Editing a nanobody against a RelE/ParE family toxin

The target, a type II toxin-antitoxin system RelE/ParE family toxin from Lactobacillales: MTSNEEKNLTFLYPPAFDKEWKKCGLTQSDKEEMESLLSHFNQQENHIGRPYLGDTIQKTGGAIKLRFSPESSKKGKSGSYRIIYFIALENTYAFLDVYPKSAKESLTDRDKKEIKQFITDFKKITKKGAN

The starting binder, a 124-residue nanobody: QVKLEESGGGSVQTGGSLRLTCAASGRTRYLLAMGWFRQAPGKEREFVSGIELSSGSAGYADSVKGRFTISRDNAKNTVDLQMNSLKPEDTAIYYCAASITLYNLSSASMYEYWGQGTQVTVSS

Folding the sequences together gives this model.
């Protein structure tokens, strides 16, 4: 018997994100670790303000930057990554980009505009995030 | 914007084969699915086939199951529709479509981006 508030998170990975994930040297085990971090935070923070992990990126319409240091990186020289994602619907996490900390300090205005257009389009097509 | 360009349409006799290709260009970074729809004169546009780009999981309309096969090549941002055992009833304009969601991919309303279409004509 499931509870009336059993939350199943949906993670959407465009092939371009998976390509960048692989380019970063990140594995499926690292991806599962990231999913666990997001799931754990979501369950513990549902009653407080903005229950998401990371920092909102201005001028994107709601994209979030997560600082990610997987256990596998303890043995490497690159210790930290940035993951760009968006929470579209209840329980839906859409992943937009991933890169090592050393590759970018911040997103460009062009990146932010492109992400904003995506988020706008996503909300229109799903009819759940409008406004 | 995402631009979709179909190719491979044409005329073929009943029982023949055609292979359609759809190439996506532009802001393809966030695409999650692609599919094919078709519209015959005097009829409503109907779902033919769709594919989830990450998993390769594919779906088909009942009228084409066993005859059509959809496949994708993420390195090239293309999707192919191999159409075998063609029938006159398959005559239509075939449209490629792309989605940034995985929600109800047999519904045309879930596709944000559309190609201009390619004619397929199957003669008796």
């Amino acid at each position: 018997m499931t509870s009336n508030e059993e939350k199943n998170l949906t993670f959407l990975y465009p092939p371009a994100f998976d390509k960048e994930w692989k380019k970063c040297g990140l594995t499926q085990s690292d991806k599962e670790e990231m999913e666990s971090l997001l799931s754990h935070f979501n369950q513990q923070e549902n009653h407080i303000g903005r229950p998401y992990l990371g920092d909102t990126i201005q001028k994107t319409g709601g994209a979030i930057k997560l600082r990610f240091s997987p256990e596998s990186s303890k043995k490497g020289k690159s210790g930290s990554y940035r993951i760009i994602y968006f929470i579209a619907l209840e329980n839906t996490y859409a992943f937009l980009d991933v890169y090592p900390k050393s590759a970018k300090e911040s997103l460009t205005d062009r990146d932010k505009k492109e992400i904003k257009q995506f988020i706008t389009d996503f909300k229109k097509i799903t009819k759940k995030g409008a406004n | 914007q995402v631009k979709l360009e179909e190719s491979g349409g044409g005329s073929v006799q009943t029982g023949g084969s055609l292979r359609l290709t759809c190439a996506a260009s532009g802001r393809t970074r966030y695409l999650l699915a692609m599919g094919w729809f078709r519209q015959a004169p005097g009829k409503e546009r109907e779902f033919v086939s769709g594919i989830e780009l990450s998993s390769g999981s594919a779906g088909y309309a009942d009228s084409v199951k066993g005859r059509f096969t959809i496949s994708r090549d993420n390195a090239k941002n293309t999707v192919d529709l191999q159409m075998n055992s063609l029938k006159p009833e398959d005559t239509a304009i075939y449209y490629c479509a792309a989605s940034i969601t995985l929600y109800n991919l047999s519904s045309a309303s879930m596709y944000e981006y559309w190609g201009q279409g390619t004619q397929v004509t199957v003669s008796s």

The target site joins a stretch from Leu12 to Asp18, a strand carrying Leu96 and Asp97, a loop at Glu90, and a helix spanning Glu114 to Gly129. It mixes hydrophobic side chains with acidic ones. Numbering is sequential along each chain, without an antibody scheme.

All structures and outcomes here come from computation, not from an assay. Each step edits the best design so far, called the parent, and is compared with it.

How does predicted binding shift, if at all, with Arg27→Ser/Tyr30→Val? It shifts far downward. In the parent's CDR1, Arg27 rests against target Glu114, and Tyr30 against target Leu96 and Phe118. The variant cannot be placed reliably, so its contacts are unknown, but both shorter side chains may fall short of those partners. The starting design remains the parent.

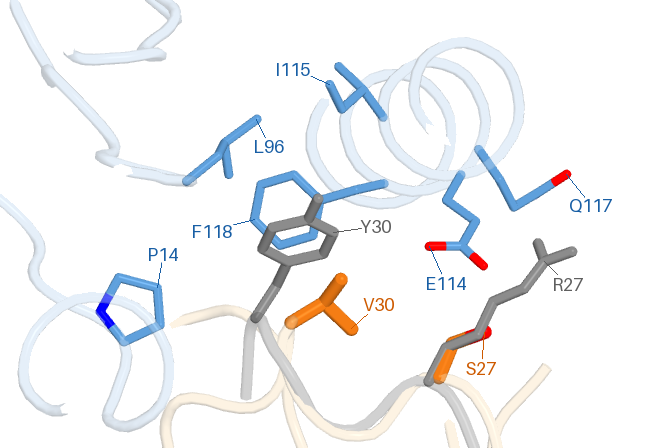
Arg27→Ser/Tyr30→Val near Leu96, Glu114 and Phe118, with old side chains gray, new ones orange and target residues blue. Only one of the repeated predictions is pictured each time, with dashes for its possible hydrogen bonds; the discussion ignores those that don't recur across predictions.

Is Arg29→Lys/Leu32→Phe predicted to bind more strongly? No, it appears to bind far more weakly, and no dependable pose emerges. In CDR1, Arg29 forms a salt bridge with target Asp97 and a hydrogen bond to the Leu96 backbone, while Leu32 lies against target Leu12 and Pro14. Lysine keeps the charge but lacks arginine's hydrogen-bonding geometry, and phenylalanine adds bulk; either could matter.

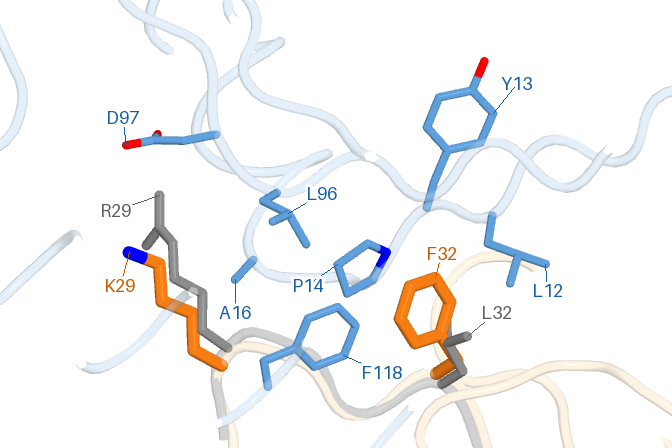
Arg29→Lys/Leu32→Phe near target Leu12, Pro14, Leu96 and Asp97.

A quick check on Arg27→Lys/Ile100→Val: gain, loss or wash? A predicted loss. Lys27 only grazes target Glu114. In CDR3, Val100 keeps isoleucine's contacts with target Phe118, Asp121 and Phe122 but misses Ile125, which binder Met110 also leaves. Thinner packing along the helix is a plausible cause.

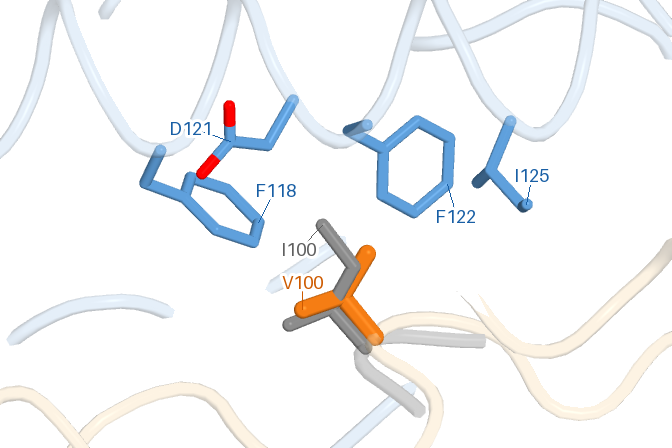
Ile100→Val beside target Phe118, Asp121, Phe122 and Ile125.

Would Leu31→Phe/Leu32→Glu be worth keeping? No, predicted binding declines sharply, and the model finds no convincing placement. The parent's Leu31 only brushes target Pro14 and Pro15. Glutamate at 32 would put a charge against nonpolar target Leu12 and Pro14, probably a poor match, though the added ring at 31 may contribute.

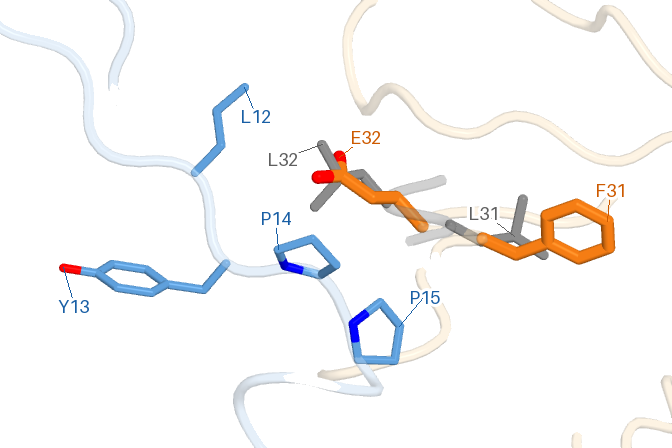
Leu31→Phe/Leu32→Glu near target Leu12, Pro14 and Pro15.

Which way does modelled binding move with Leu31→Arg/Ser109→Ala? It moves downward. Arg31 skims the same target prolines as leucine, and Ala109 in CDR3 stays peripheral, grazing target Lys128 as well as Ile125. Binder Arg27 even gains a salt bridge with target Glu114, so the contacts do not explain the decline.

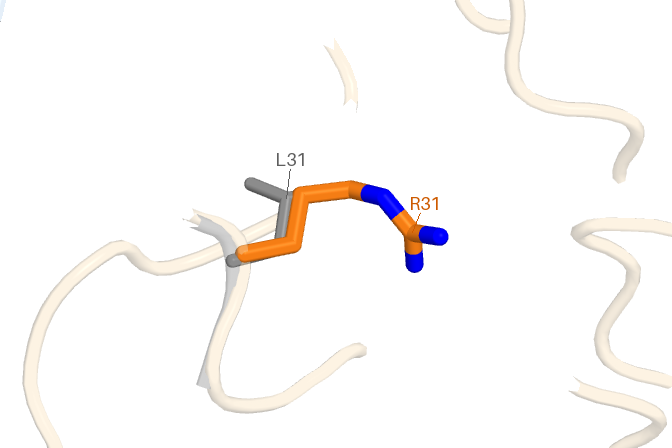
Leu31→Arg, with no target residue close enough to be drawn.

Is Leu32→Ile/Ser54→Arg expected to bind more strongly? No, far more weakly. Ile32 still meets target Leu12 and Pro14. In CDR2, Arg54 replaces serine's hydrogen bond to target Asp18 with a salt bridge and leans on target Tyr13, but also approaches the positive target Lys31. Binder Leu102 and Met110 lose target Leu12 and Ile125, respectively. Repulsion and lost packing may outweigh the new bridge.

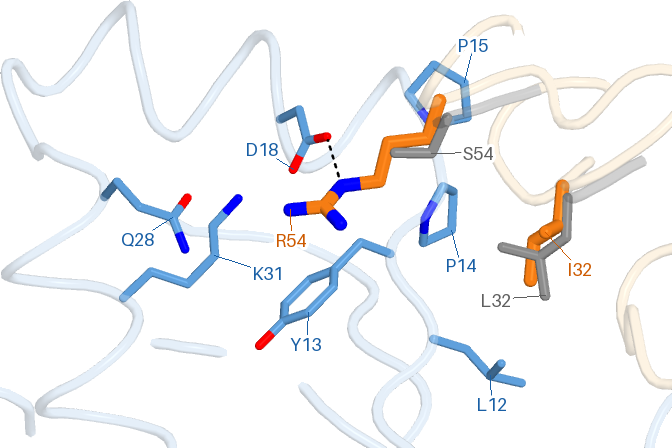
Leu32→Ile/Ser54→Arg near target Leu12, Pro14, Asp18 and Lys31.

Gain, loss or wash for Asn104→Asp/Glu112→Leu? A predicted wash, so the parent stays. Position 104 in CDR3 has no lasting target contact either way. Leu112 lies against target Asp121 without glutamate's charge repulsion, and binder Leu32 picks up target Tyr13, but binder Met110 loses target Ile125. These changes may cancel.

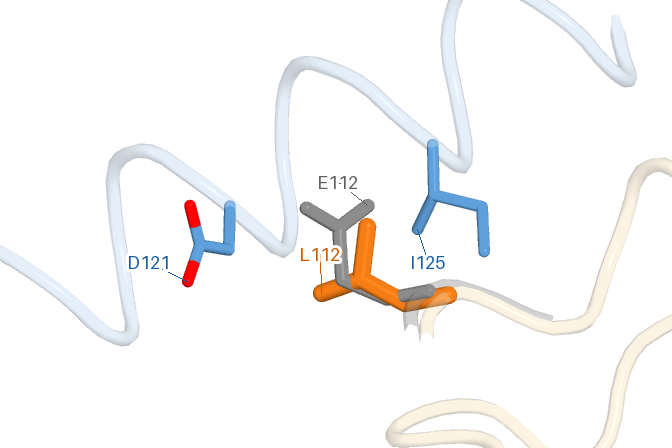
Glu112→Leu beside target Asp121 and Ile125.

If Tyr30→Trp/Ser54→Asn were adopted, would it be worth keeping? Yes, predicted binding improves, and this becomes the parent. Trp30 keeps target Leu96 and Phe118, extends to Glu114 and Ile115, and hydrogen-bonds to the Leu96 backbone. Asn54 retains the bond to target Asp18, adds one to the Tyr13 backbone, and rests on Pro15. Binder Arg29 leaves target Ala16. The broader ring and the neutral amide both seem to fit, and either could account for the gain.

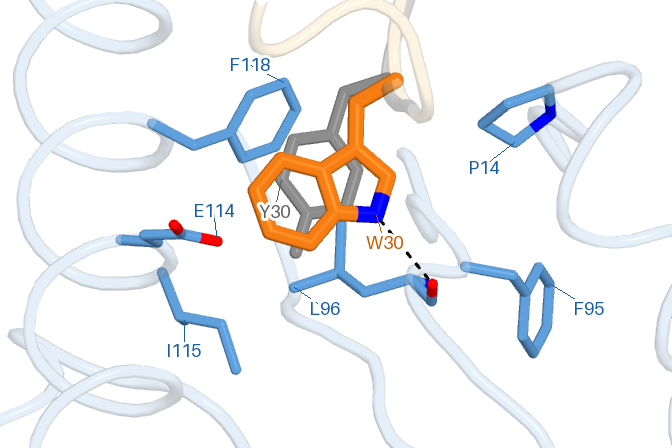
Tyr30→Trp among target Pro14, Leu96, Glu114, Ile115 and Phe118.

How does predicted binding shift with Leu32→Trp/Ser109→Phe? It falls steeply, and the complex has no trustworthy arrangement. The parent's Ser109 hardly reaches target Ile125 and Lys128, whereas Leu32 already sits against target Leu12 and Pro14. There may be no room for a large ring at one or both positions.

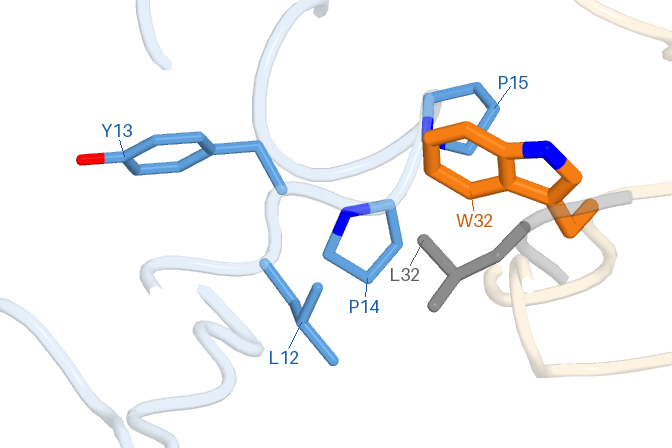
Leu32→Trp near target Leu12, Tyr13, Pro14 and Pro15.

Is Tyr103→Lys/Glu112→Ala predicted to bind more strongly? Yes, it appears to, and both edits enter the parent. In CDR3, Tyr103 lies against target Gly129, whereas lysine forms a salt bridge with target Glu90. Ala112 settles onto target Ile125, which glutamate only grazes. Binder Tyr113 adds packing against target Asp121, while binder Met110 loses Ile125. Adding a positive charge and removing a negative one plausibly suit this acidic surface, though their shares cannot be separated.

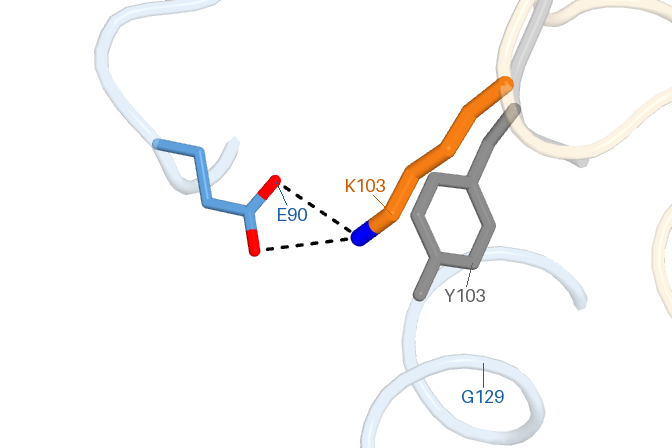
Tyr103→Lys near target Glu90 and Gly129.

What about Leu32→Tyr/Ser109→Asp: gain, loss or wash? A large predicted loss. Tyr32 adds target Tyr13 to leucine's partners, and Asp109 stays marginal. However, binder Trp30 loses target Pro14, and binder Tyr113 loses its packing on target Asp121. The ring may disturb its neighbors, although bulk alone cannot explain every loss involving position 32, since isoleucine also accompanies one.

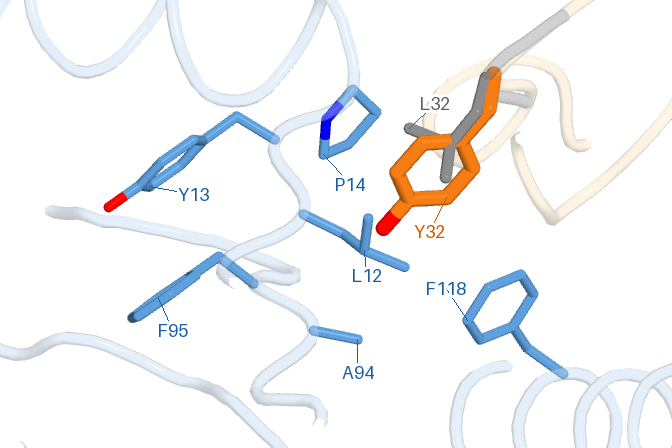
Leu32→Tyr among target Leu12, Tyr13, Pro14 and Phe118.

Would Arg29→Trp/Ala112→Arg be worth adopting? No, computed binding declines sharply. In this parent Arg29 bridges to target Glu114; tryptophan only brushes Glu114, Pro14 and Ala16. Arg112 keeps target Ile125, which binder Ile100 now also reaches, and bridges to target Asp121. But binder Arg27 loses its own Asp121 bridge and its contact with target Gln117, and binder Thr101 leaves target Phe122. The new arginine may simply displace an existing partner.

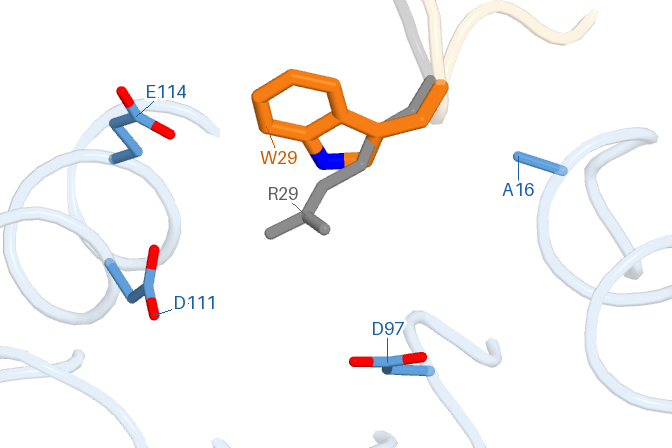
Arg29→Trp near target Ala16, Asp97 and Glu114.

Does predicted binding shift with Arg29→Leu/Thr101→Ser? Yes, far downward. Leu29 meets target Ala16 but cannot form the Glu114 salt bridge. In CDR3, Ser101 lacks threonine's methyl group and only skims target Phe122 and Ile125, while binder Tyr113 loses packing on target Asp121. Lost charge pairing and looser packing could both contribute.

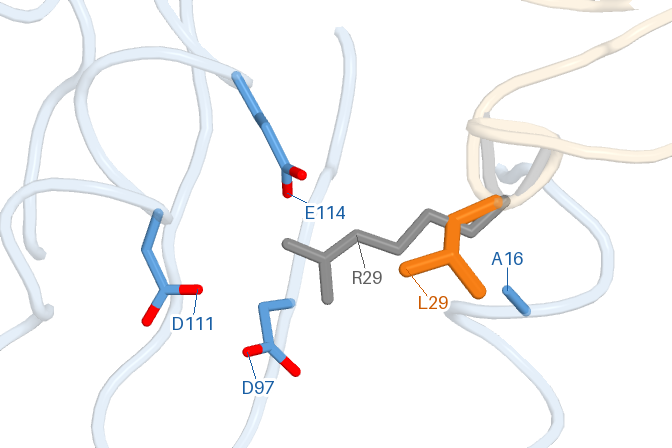
Arg29→Leu near target Ala16, Asp97 and Glu114.

Is Ala33→Tyr/Lys103→Arg predicted to bind more strongly? No, it appears comparable, and the parent is retained. Neither residue at 33 in CDR1 holds a contact with the target. Arg103 preserves the salt bridge with target Glu90, suggesting that either positive side chain serves.

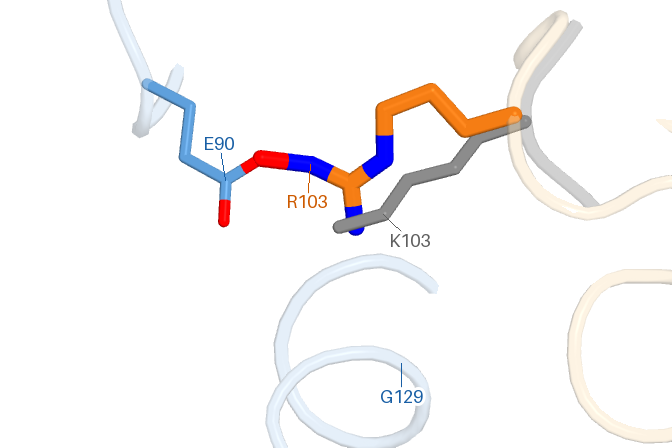
Lys103→Arg near target Glu90 and Gly129.

Is Leu53→Trp/Lys103→Arg a gain, a loss or a wash? A large predicted loss. Arg103 keeps target Glu90 and adds a hydrogen bond to the target's Thr126 backbone. Trp53 in CDR2 rests on target Pro15 as leucine does, but the binder's framework Asn74 loses that proline. Because Arg103 appears tolerated in the previous step, the bulky tryptophan is the likelier cause.

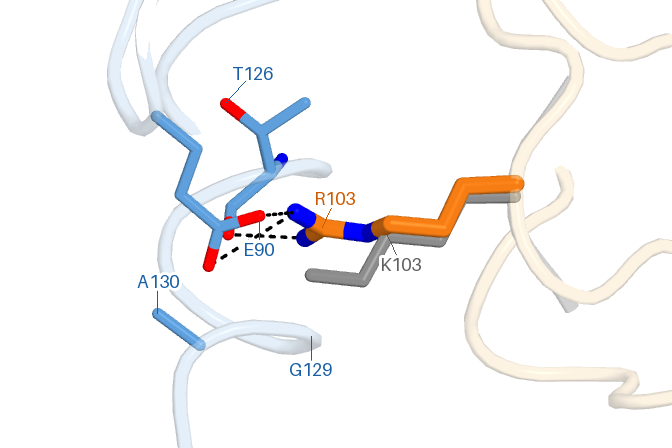
Lys103→Arg near target Glu90, Thr126 and Gly129.

Would Leu53→Val/Ile100→Val be worth carrying forward? No, predicted binding drops greatly. Val53 still meets target Pro15, while Val100 keeps target Phe118 and Phe122 but loses Asp121. Binder Arg29 regains target Ala16, yet binder Asn74, Thr101 and Leu102 lose target Pro15, Phe122 and Leu12, respectively. Shortening these side chains seems to loosen the surrounding interface.

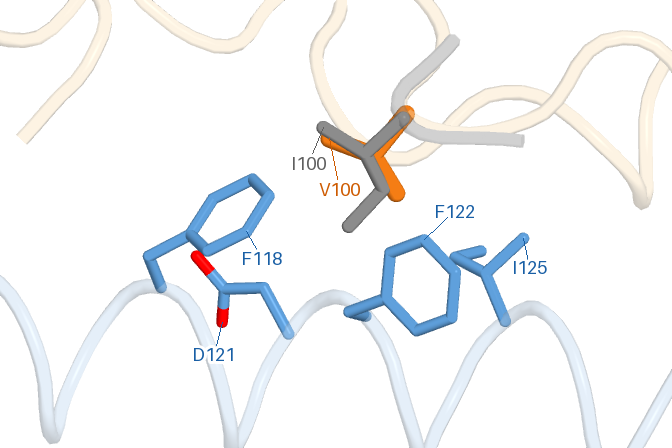
Ile100→Val beside target Phe118, Asp121, Phe122 and Ile125.

How does modelled binding shift with Asn54→Ser/Thr101→Asn? It shifts downward. Ser54 keeps the hydrogen bond to target Asp18 but gives up the Tyr13 backbone and Pro15. Asn101 only grazes target Leu12 and Phe122, where threonine sits against Phe122. Serine is probably too short and asparagine too polar for their respective places.

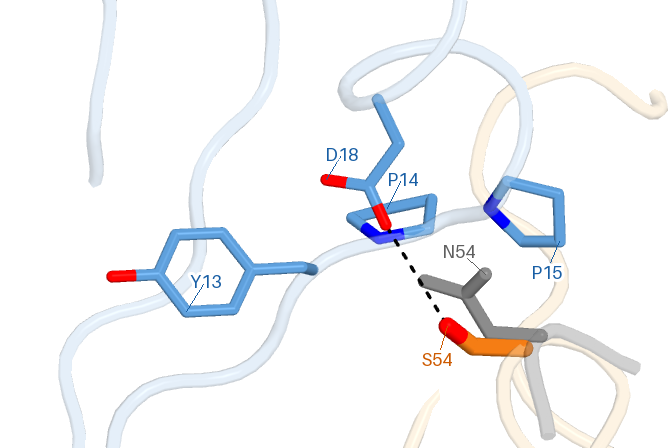
Asn54→Ser near target Tyr13, Pro15 and Asp18.

The best design overall carries Tyr30→Trp/Ser54→Asn/Tyr103→Lys/Glu112→Ala. It is predicted to bind far better than the start, with a confidently modelled interface.

Its sequence: QVKLEESGGGSVQTGGSLRLTCAASGRTRWLLAMGWFRQAPGKEREFVSGIELNSGSAGYADSVKGRFTISRDNAKNTVDLQMNSLKPEDTAIYYCAASITLKNLSSASMYAYWGQGTQVTVSS

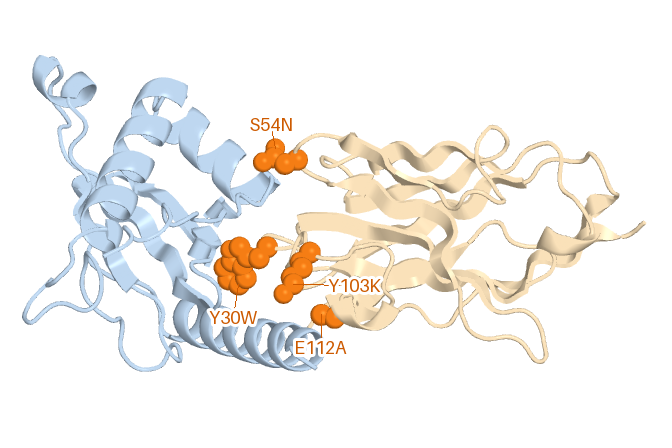
The whole final complex, with the target pale blue, the binder pale orange and side chains that differ from the start as orange spheres.

What does this target want from a binder? Every step pairs its edits, so preferences at single positions are inferences. The predictions favor closely fitted hydrophobic packing: a broad aromatic, Trp30, against target Leu96, Ile115 and Phe118; Leu32 and Leu102 on target Leu12; Leu53 on target Pro15; and Ile100 and Thr101 on target Phe122, with Ile100 also covering Phe118.

Around that core, they favor arginines at binder positions 27 and 29 facing target Asp121 and Glu114, and lysine or arginine at 103 facing target Glu90. They also favor neutral Asn54 bonding to target Asp18 and the Tyr13 backbone, small Ala112 against target Ile125, and Tyr113 bonding to target Asp121.

The predictions argue against replacing the binder's Arg29 or Leu32, even with similar residues, resizing Leu53, shortening Ile100, or removing Thr101's methyl group. They also discourage arginine at 54 or 112, where a new salt bridge comes with lost contacts elsewhere.